Biochemist: The site on this DUF669 domain-containing protein, from Parcubacteria group bacterium ADurb.Bin216, mixes exposed hydrophobic side chains with polar groups and many charges. How does a small helical binder cover the greasy part and still satisfy the rest?

The target sequence is: MSFLNQNFDDVFEPKSVKEGEYQLRVLDAQTKTSAKTGGEYISAKLEIIGEPEAKDINHVMMLPTQNDDLKKKNSRLSAIANFLKACGLDPASTGNIQELIGCTCWAILIEETDPEYGMQNRIRKFVVGR

The starting binder, 67 residues long, is: MRRRRRLSREAAFKEAEDFIQDEFDKIQKRREAGGESERDKEDDRNFLIALYNAVLDEFEEEEEEEE

Structural biologist: It lays two helices across the target's strand residues Y41, N58, V60 and M62, reaching a loop around K36 and a basic helix carrying K72 and R76. All the structures and binding outcomes here are computed, and none is measured.

Biochemist: What does L51Y do in the binder's second helix?

Structural biologist: The leucine rests against the target's Y41 and V60. With tyrosine, predicted binding is weaker, and no reliable pose emerges. The larger ring may not fit between the helix and the strands.

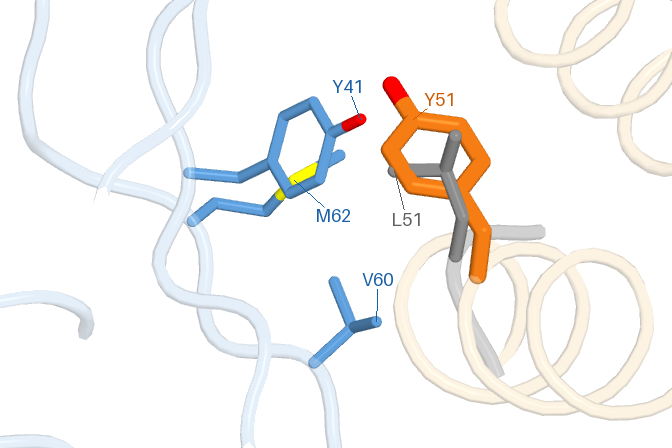
L51Y beside the target's Y41, V60 and M62, with the old side chain gray, the new one orange and target residues blue. Dashes in these pictures mark polar contacts in a single prediction; some don't hold up in repeat predictions, and the text doesn't count them.

Biochemist: And A54I, a turn farther along?

Structural biologist: That alanine lies against the target's V60 and M62. Isoleucine is predicted to impair binding, and the binder's placement becomes uncertain. A branched side chain probably needs more room than this close approach allows.

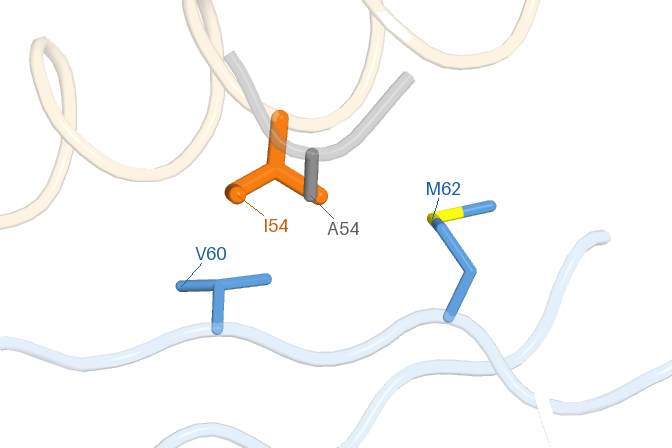
A54I with the target's V60 and M62.

Biochemist: How about E23N/E38V?

Structural biologist: The binder's E23 touches and hydrogen-bonds to the target's Y41, while its E38 hydrogen-bonds to the target's Y117 near the like-charged E116. The pair is expected to hurt, and gives no dependable pose. Lost hydrogen bonds could be responsible, but I cannot separate the substitutions.

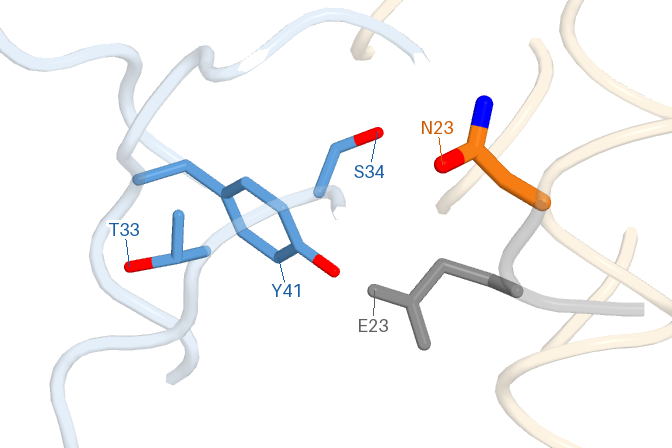
E23N, laid onto the earlier design's pose, with the target's T33, S34 and Y41.

Biochemist: What happens with D18A in the first helix?

Structural biologist: The aspartate lies against the target's K36 and forms a salt bridge with it. Predicted binding is stronger, so this becomes the running best. Alanine only grazes the target's S34, K36 and T37. Perhaps a small, helix-favoring residue beside this loop is worth more than an exposed salt bridge.

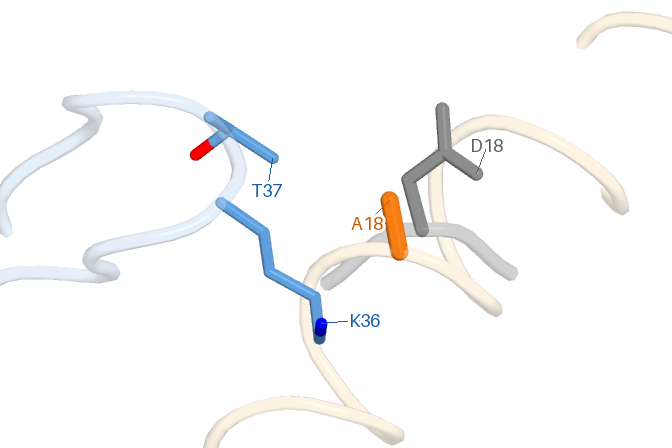
D18A with the target's K36 and T37.

Biochemist: With A18 in place, what about K14R/D22E?

Structural biologist: The binder's K14 has no lasting contact; its D22 touches the target's S34, A35 and K36 and hydrogen-bonds to the A35 backbone. Predicted binding is essentially unchanged, so the running best stands. R14 stays free, while E22 keeps the backbone bond and adds one to S34. Other contacts with the target's T33, K36 and T37 disappear, possibly cancelling that gain.

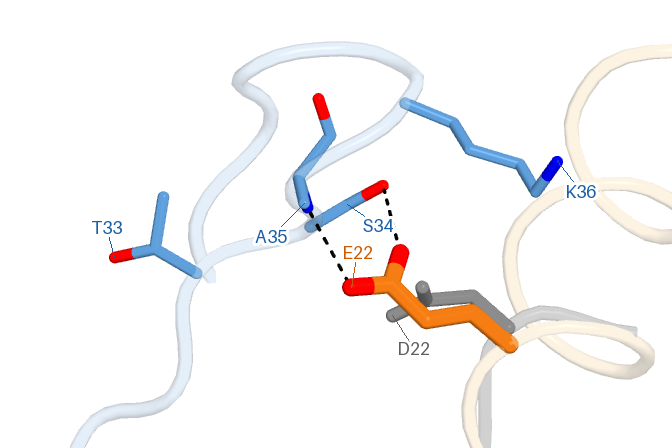
D22E with the target's T33, S34, A35 and K36.

Biochemist: And N53S/E62L?

Structural biologist: The binder's N53 leans on the target's R122, and its E62 pairs with the target's K72. This candidate is expected to be a much weaker binder, with no trustworthy pose. Shortening one side chain and removing the other's charge may both cost something, but their shares are unknown.

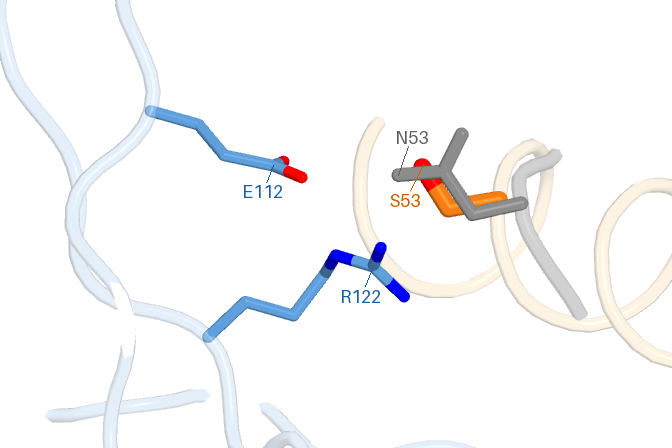
N53S with the target's E112 and R122.

Biochemist: What comes of F19T/E42I/F47L?

Structural biologist: The binder's F19 nestles among the target's S34, T37, G39, Y41 and M62, and its F47 covers Y41, N58 and V60. Its E42 touches the target's Y117 and pairs with K55. Predicted binding is sharply reduced, and the complex is poorly defined. Removing both rings plausibly hollows out the hydrophobic center, though the lost acid may also matter.

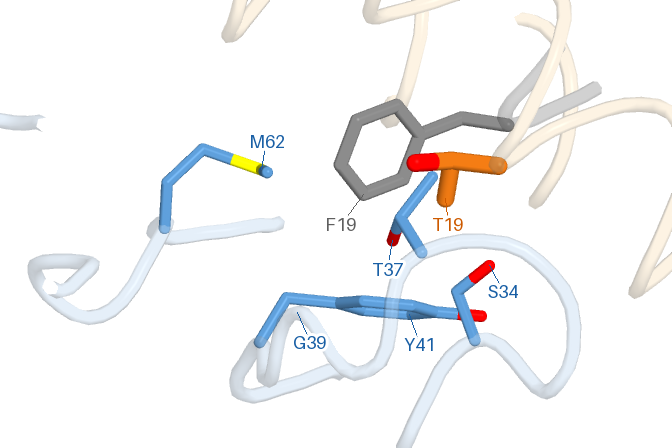
F19T with the target's S34, T37, G39, Y41 and M62.

Biochemist: What about R45H alone?

Structural biologist: The arginine lies along the target's D114 and Y117, with a salt bridge to D114. Predicted binding is about the same, and histidine is not adopted. It touches both residues and hydrogen-bonds to D114, which apparently compensates for the ion pair.

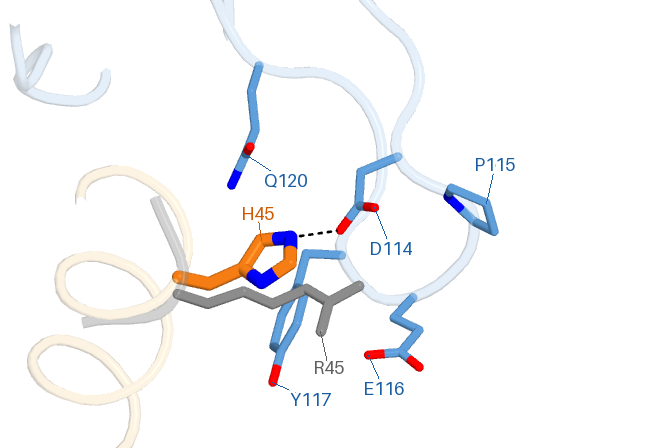
R45H with the target's D114, P115, E116, Y117 and Q120.

Biochemist: And within S8I/D25E/R45H?

Structural biologist: The binder's S8 has no regular partner, its D25 just brushes the target's K36, and its R45 sits as before. The combination is predicted to improve binding and becomes the running best. I8 remains off the interface, H45 again bonds to the target's D114, and the longer E25 forms a salt bridge with K36. That bridge is a plausible contributor, since R45H alone is neutral, but D25E is not isolated from S8I.

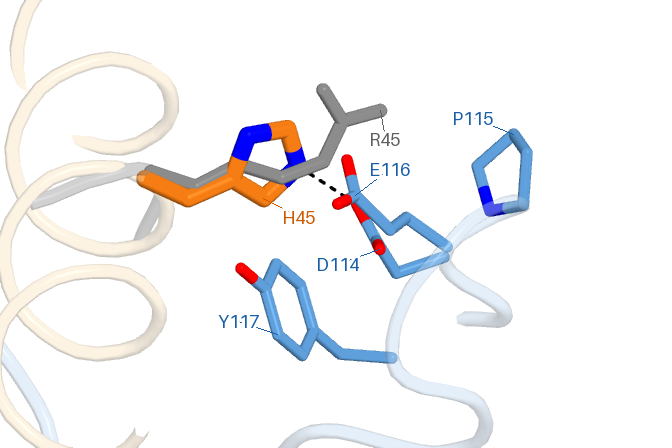
R45H with the target's D114, P115, E116 and Y117.

Biochemist: Building on that, what does E17K/K29A do?

Structural biologist: Neither of these first-helix residues touches the target consistently. Predicted binding is far weaker, and the binder finds no convincing position. The contacts do not explain this result.

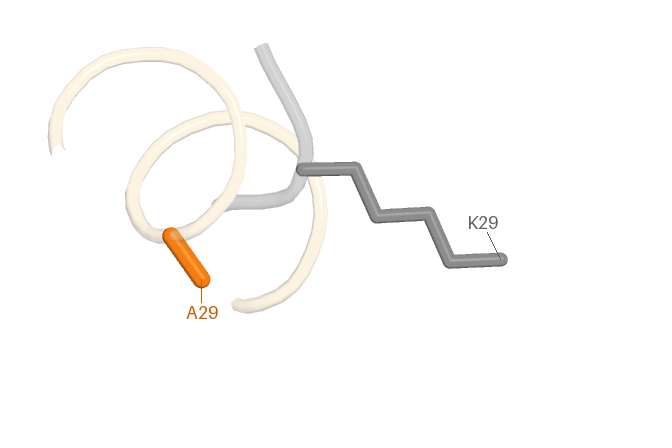
K29A, laid onto the earlier design's pose, with no target residue close enough to draw.

Biochemist: How does D43N/N46I/E65D fare?

Structural biologist: The binder's D43 pairs with the target's K45, and its E65 with the target's K71. Both D43 and N46 hydrogen-bond to the target's N58, and N46 also to Q120. The set is expected to hurt. D65 keeps its salt bridge, but N43 scarcely reaches its partners and I46 merely touches Q120. The binder's E42 gains a bond to Q120, while its F47 leaves N58. I suspect the broken network around N58, which isoleucine's side chain cannot hydrogen-bond to.

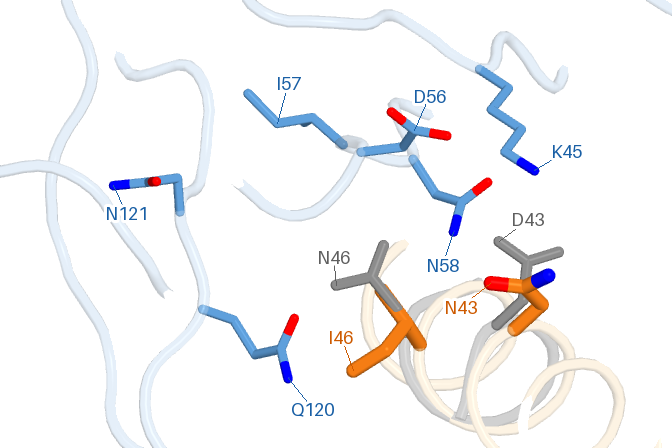
N46I and D43N with the target's K45, D56, I57, N58, Q120 and N121.

Biochemist: What about F19H/D22N/I49Y?

Structural biologist: The binder's F19 sits against the target's Y41, M62 and the loop, its D22 bonds to the A35 backbone, and its I49 skims D114 and Q120. These substitutions are predicted to impair binding severely, leaving the pose unresolved. Histidine may be too polar for the phenylalanine's place, although either accompanying substitution could contribute.

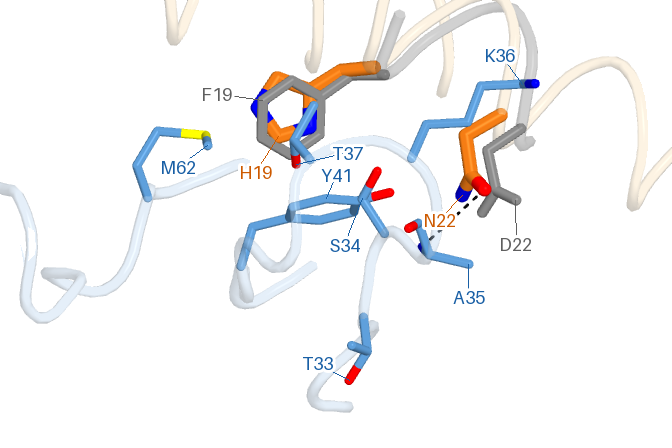
F19H and D22N with the target's T33, S34, A35, K36, T37, Y41 and M62.

Biochemist: And E15S/A18K/N46D?

Structural biologist: The binder's E15 has no stable contact, its A18 lightly touches the target's K36 loop, and its N46 bonds to N58 and Q120. Predicted binding is greatly reduced, without a credible pose. Lysine could repel the target's K36, and aspartate lacks asparagine's hydrogen-bond donor, but neither effect is isolated.

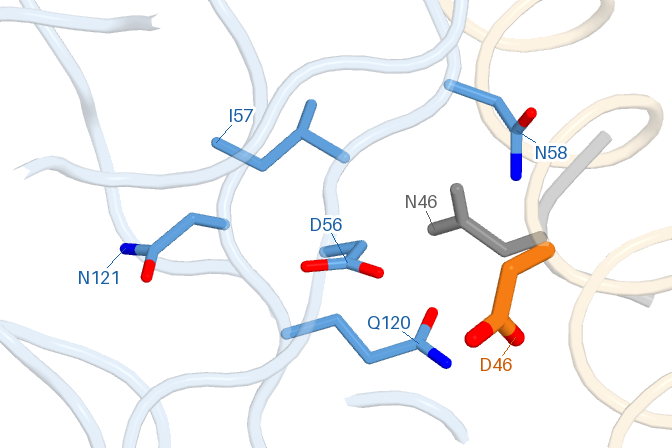
N46D, laid onto the earlier design's pose, with the target's D56, I57, N58, Q120 and N121.

Biochemist: What does F19M do by itself?

Structural biologist: The ring spans the target's S34, T37, G39, Y41 and M62. The methionine candidate is expected to be a weaker binder. It retains only T37 and M62, and hydrogen bonds from the binder's D43 and N46 to the target's N58 also go. Together with the threonine and histidine candidates, this suggests that a broad, nonpolar ring helps seat the whole binder.

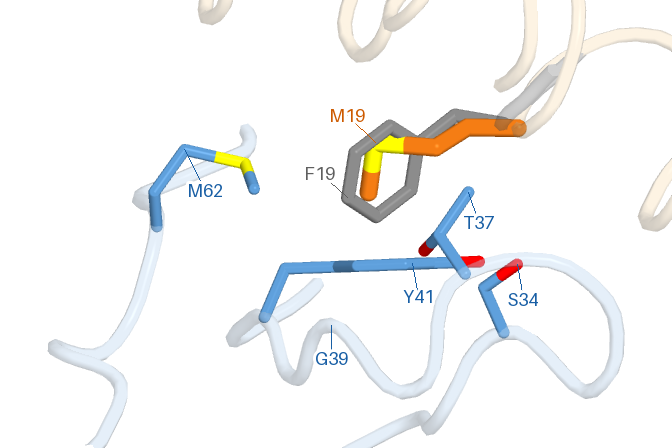
F19M with the target's S34, T37, G39, Y41 and M62.

Biochemist: How about H45F/N53Q/V55N?

Structural biologist: The binder's H45 bonds to the target's D114 and touches Y117, its N53 meets R122, and its V55 contacts M62. Predicted binding is reduced. F45 keeps the packing without the hydrogen bond, Q53 still meets R122, and N55 hardly reaches the methionine. The binder's E65 gains packing against the target's K71. Losing a polar partner for D114, or a hydrophobic one for M62, could explain the decline.

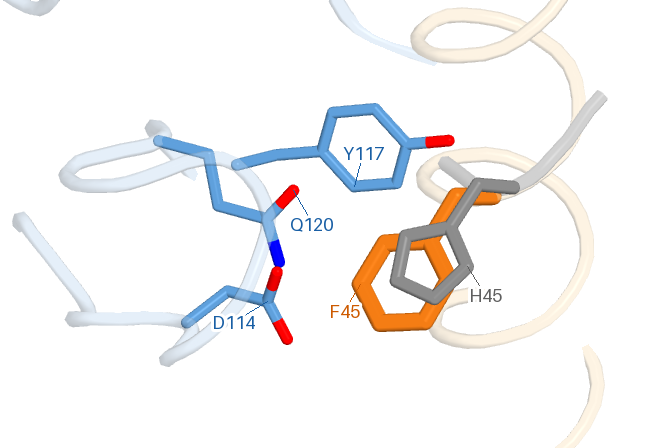
H45F with the target's D114, Y117 and Q120.

Biochemist: And the binder's E62M?

Structural biologist: The glutamate forms a salt bridge with the target's K72. Predicted binding is roughly unchanged, and the running best stays. Methionine makes no persistent contact, so the bridge seems dispensable. Its loss alone is therefore unlikely to explain N53S/E62L.

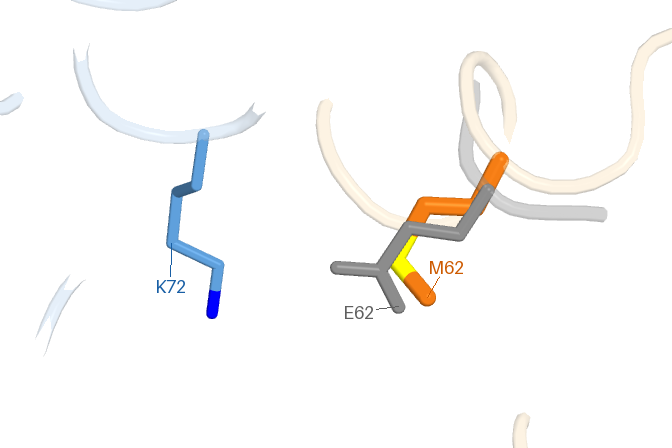
E62M with the target's K72.

Biochemist: What happens with D43N/L51S?

Structural biologist: The binder's D43 pairs with the target's K45 and bonds to N58, while its L51 rests on Y41 and V60. Predicted binding is much stronger, making this the running best. N43 gives up the salt bridge but keeps the N58 bonds, and S51 touches only V60. The binder's E15 now pairs with the target's K72 and R76, despite nearby D68, while its F19 leaves S34 and T37 and its D22 leaves S34. A smaller residue 51 may let the helices settle differently, consistent with tyrosine's poor showing. Still, neither substitution appears alone, and D43N also occurs in a candidate with weaker predicted binding.

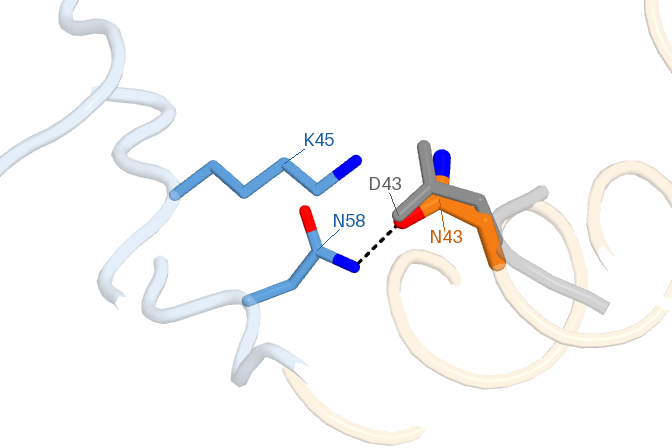
D43N with the target's K45 and N58.

Biochemist: Which design is best overall?

Structural biologist: That one, carrying S8I/D18A/D25E/D43N/R45H/L51S. It is expected to be a far stronger binder than the start, and its modelled interface is confident, although E25's bridge to the target's K36 does not persist.

Its sequence is: MRRRRRLIREAAFKEAEAFIQDEFEKIQKRREAGGESERDKENDHNFLIASYNAVLDEFEEEEEEEE

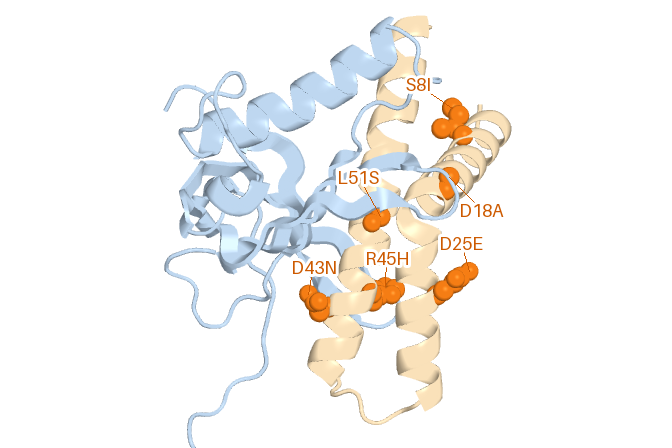
The final complex, with the target pale blue, the binder pale orange and side chains that differ from the start as orange spheres.

Biochemist: So what does this target want from a binder?

Structural biologist: The predictions favor phenylalanines at binder positions 19 and 47 over the target's Y41, V60 and M62, with valine at 55 beside them. They favor small residues at 18, 54 and, with less certainty, 51. Asparagines at 43 and 46 hydrogen-bond to the target's N58, and histidine or arginine at 45 serves D114. Around the edge, the binder's acids at 15, 23, 42, 57, 58 and 65 meet target lysines and arginines, though salt bridges from 18, 43 and 62 appear expendable.

The predictions argue against adding bulk at 51 or 54 and against replacing the ring at 19. More tentatively, since those substitutions come in groups, they disfavor isoleucine or aspartate at 46 and new lysines at 17 or 18.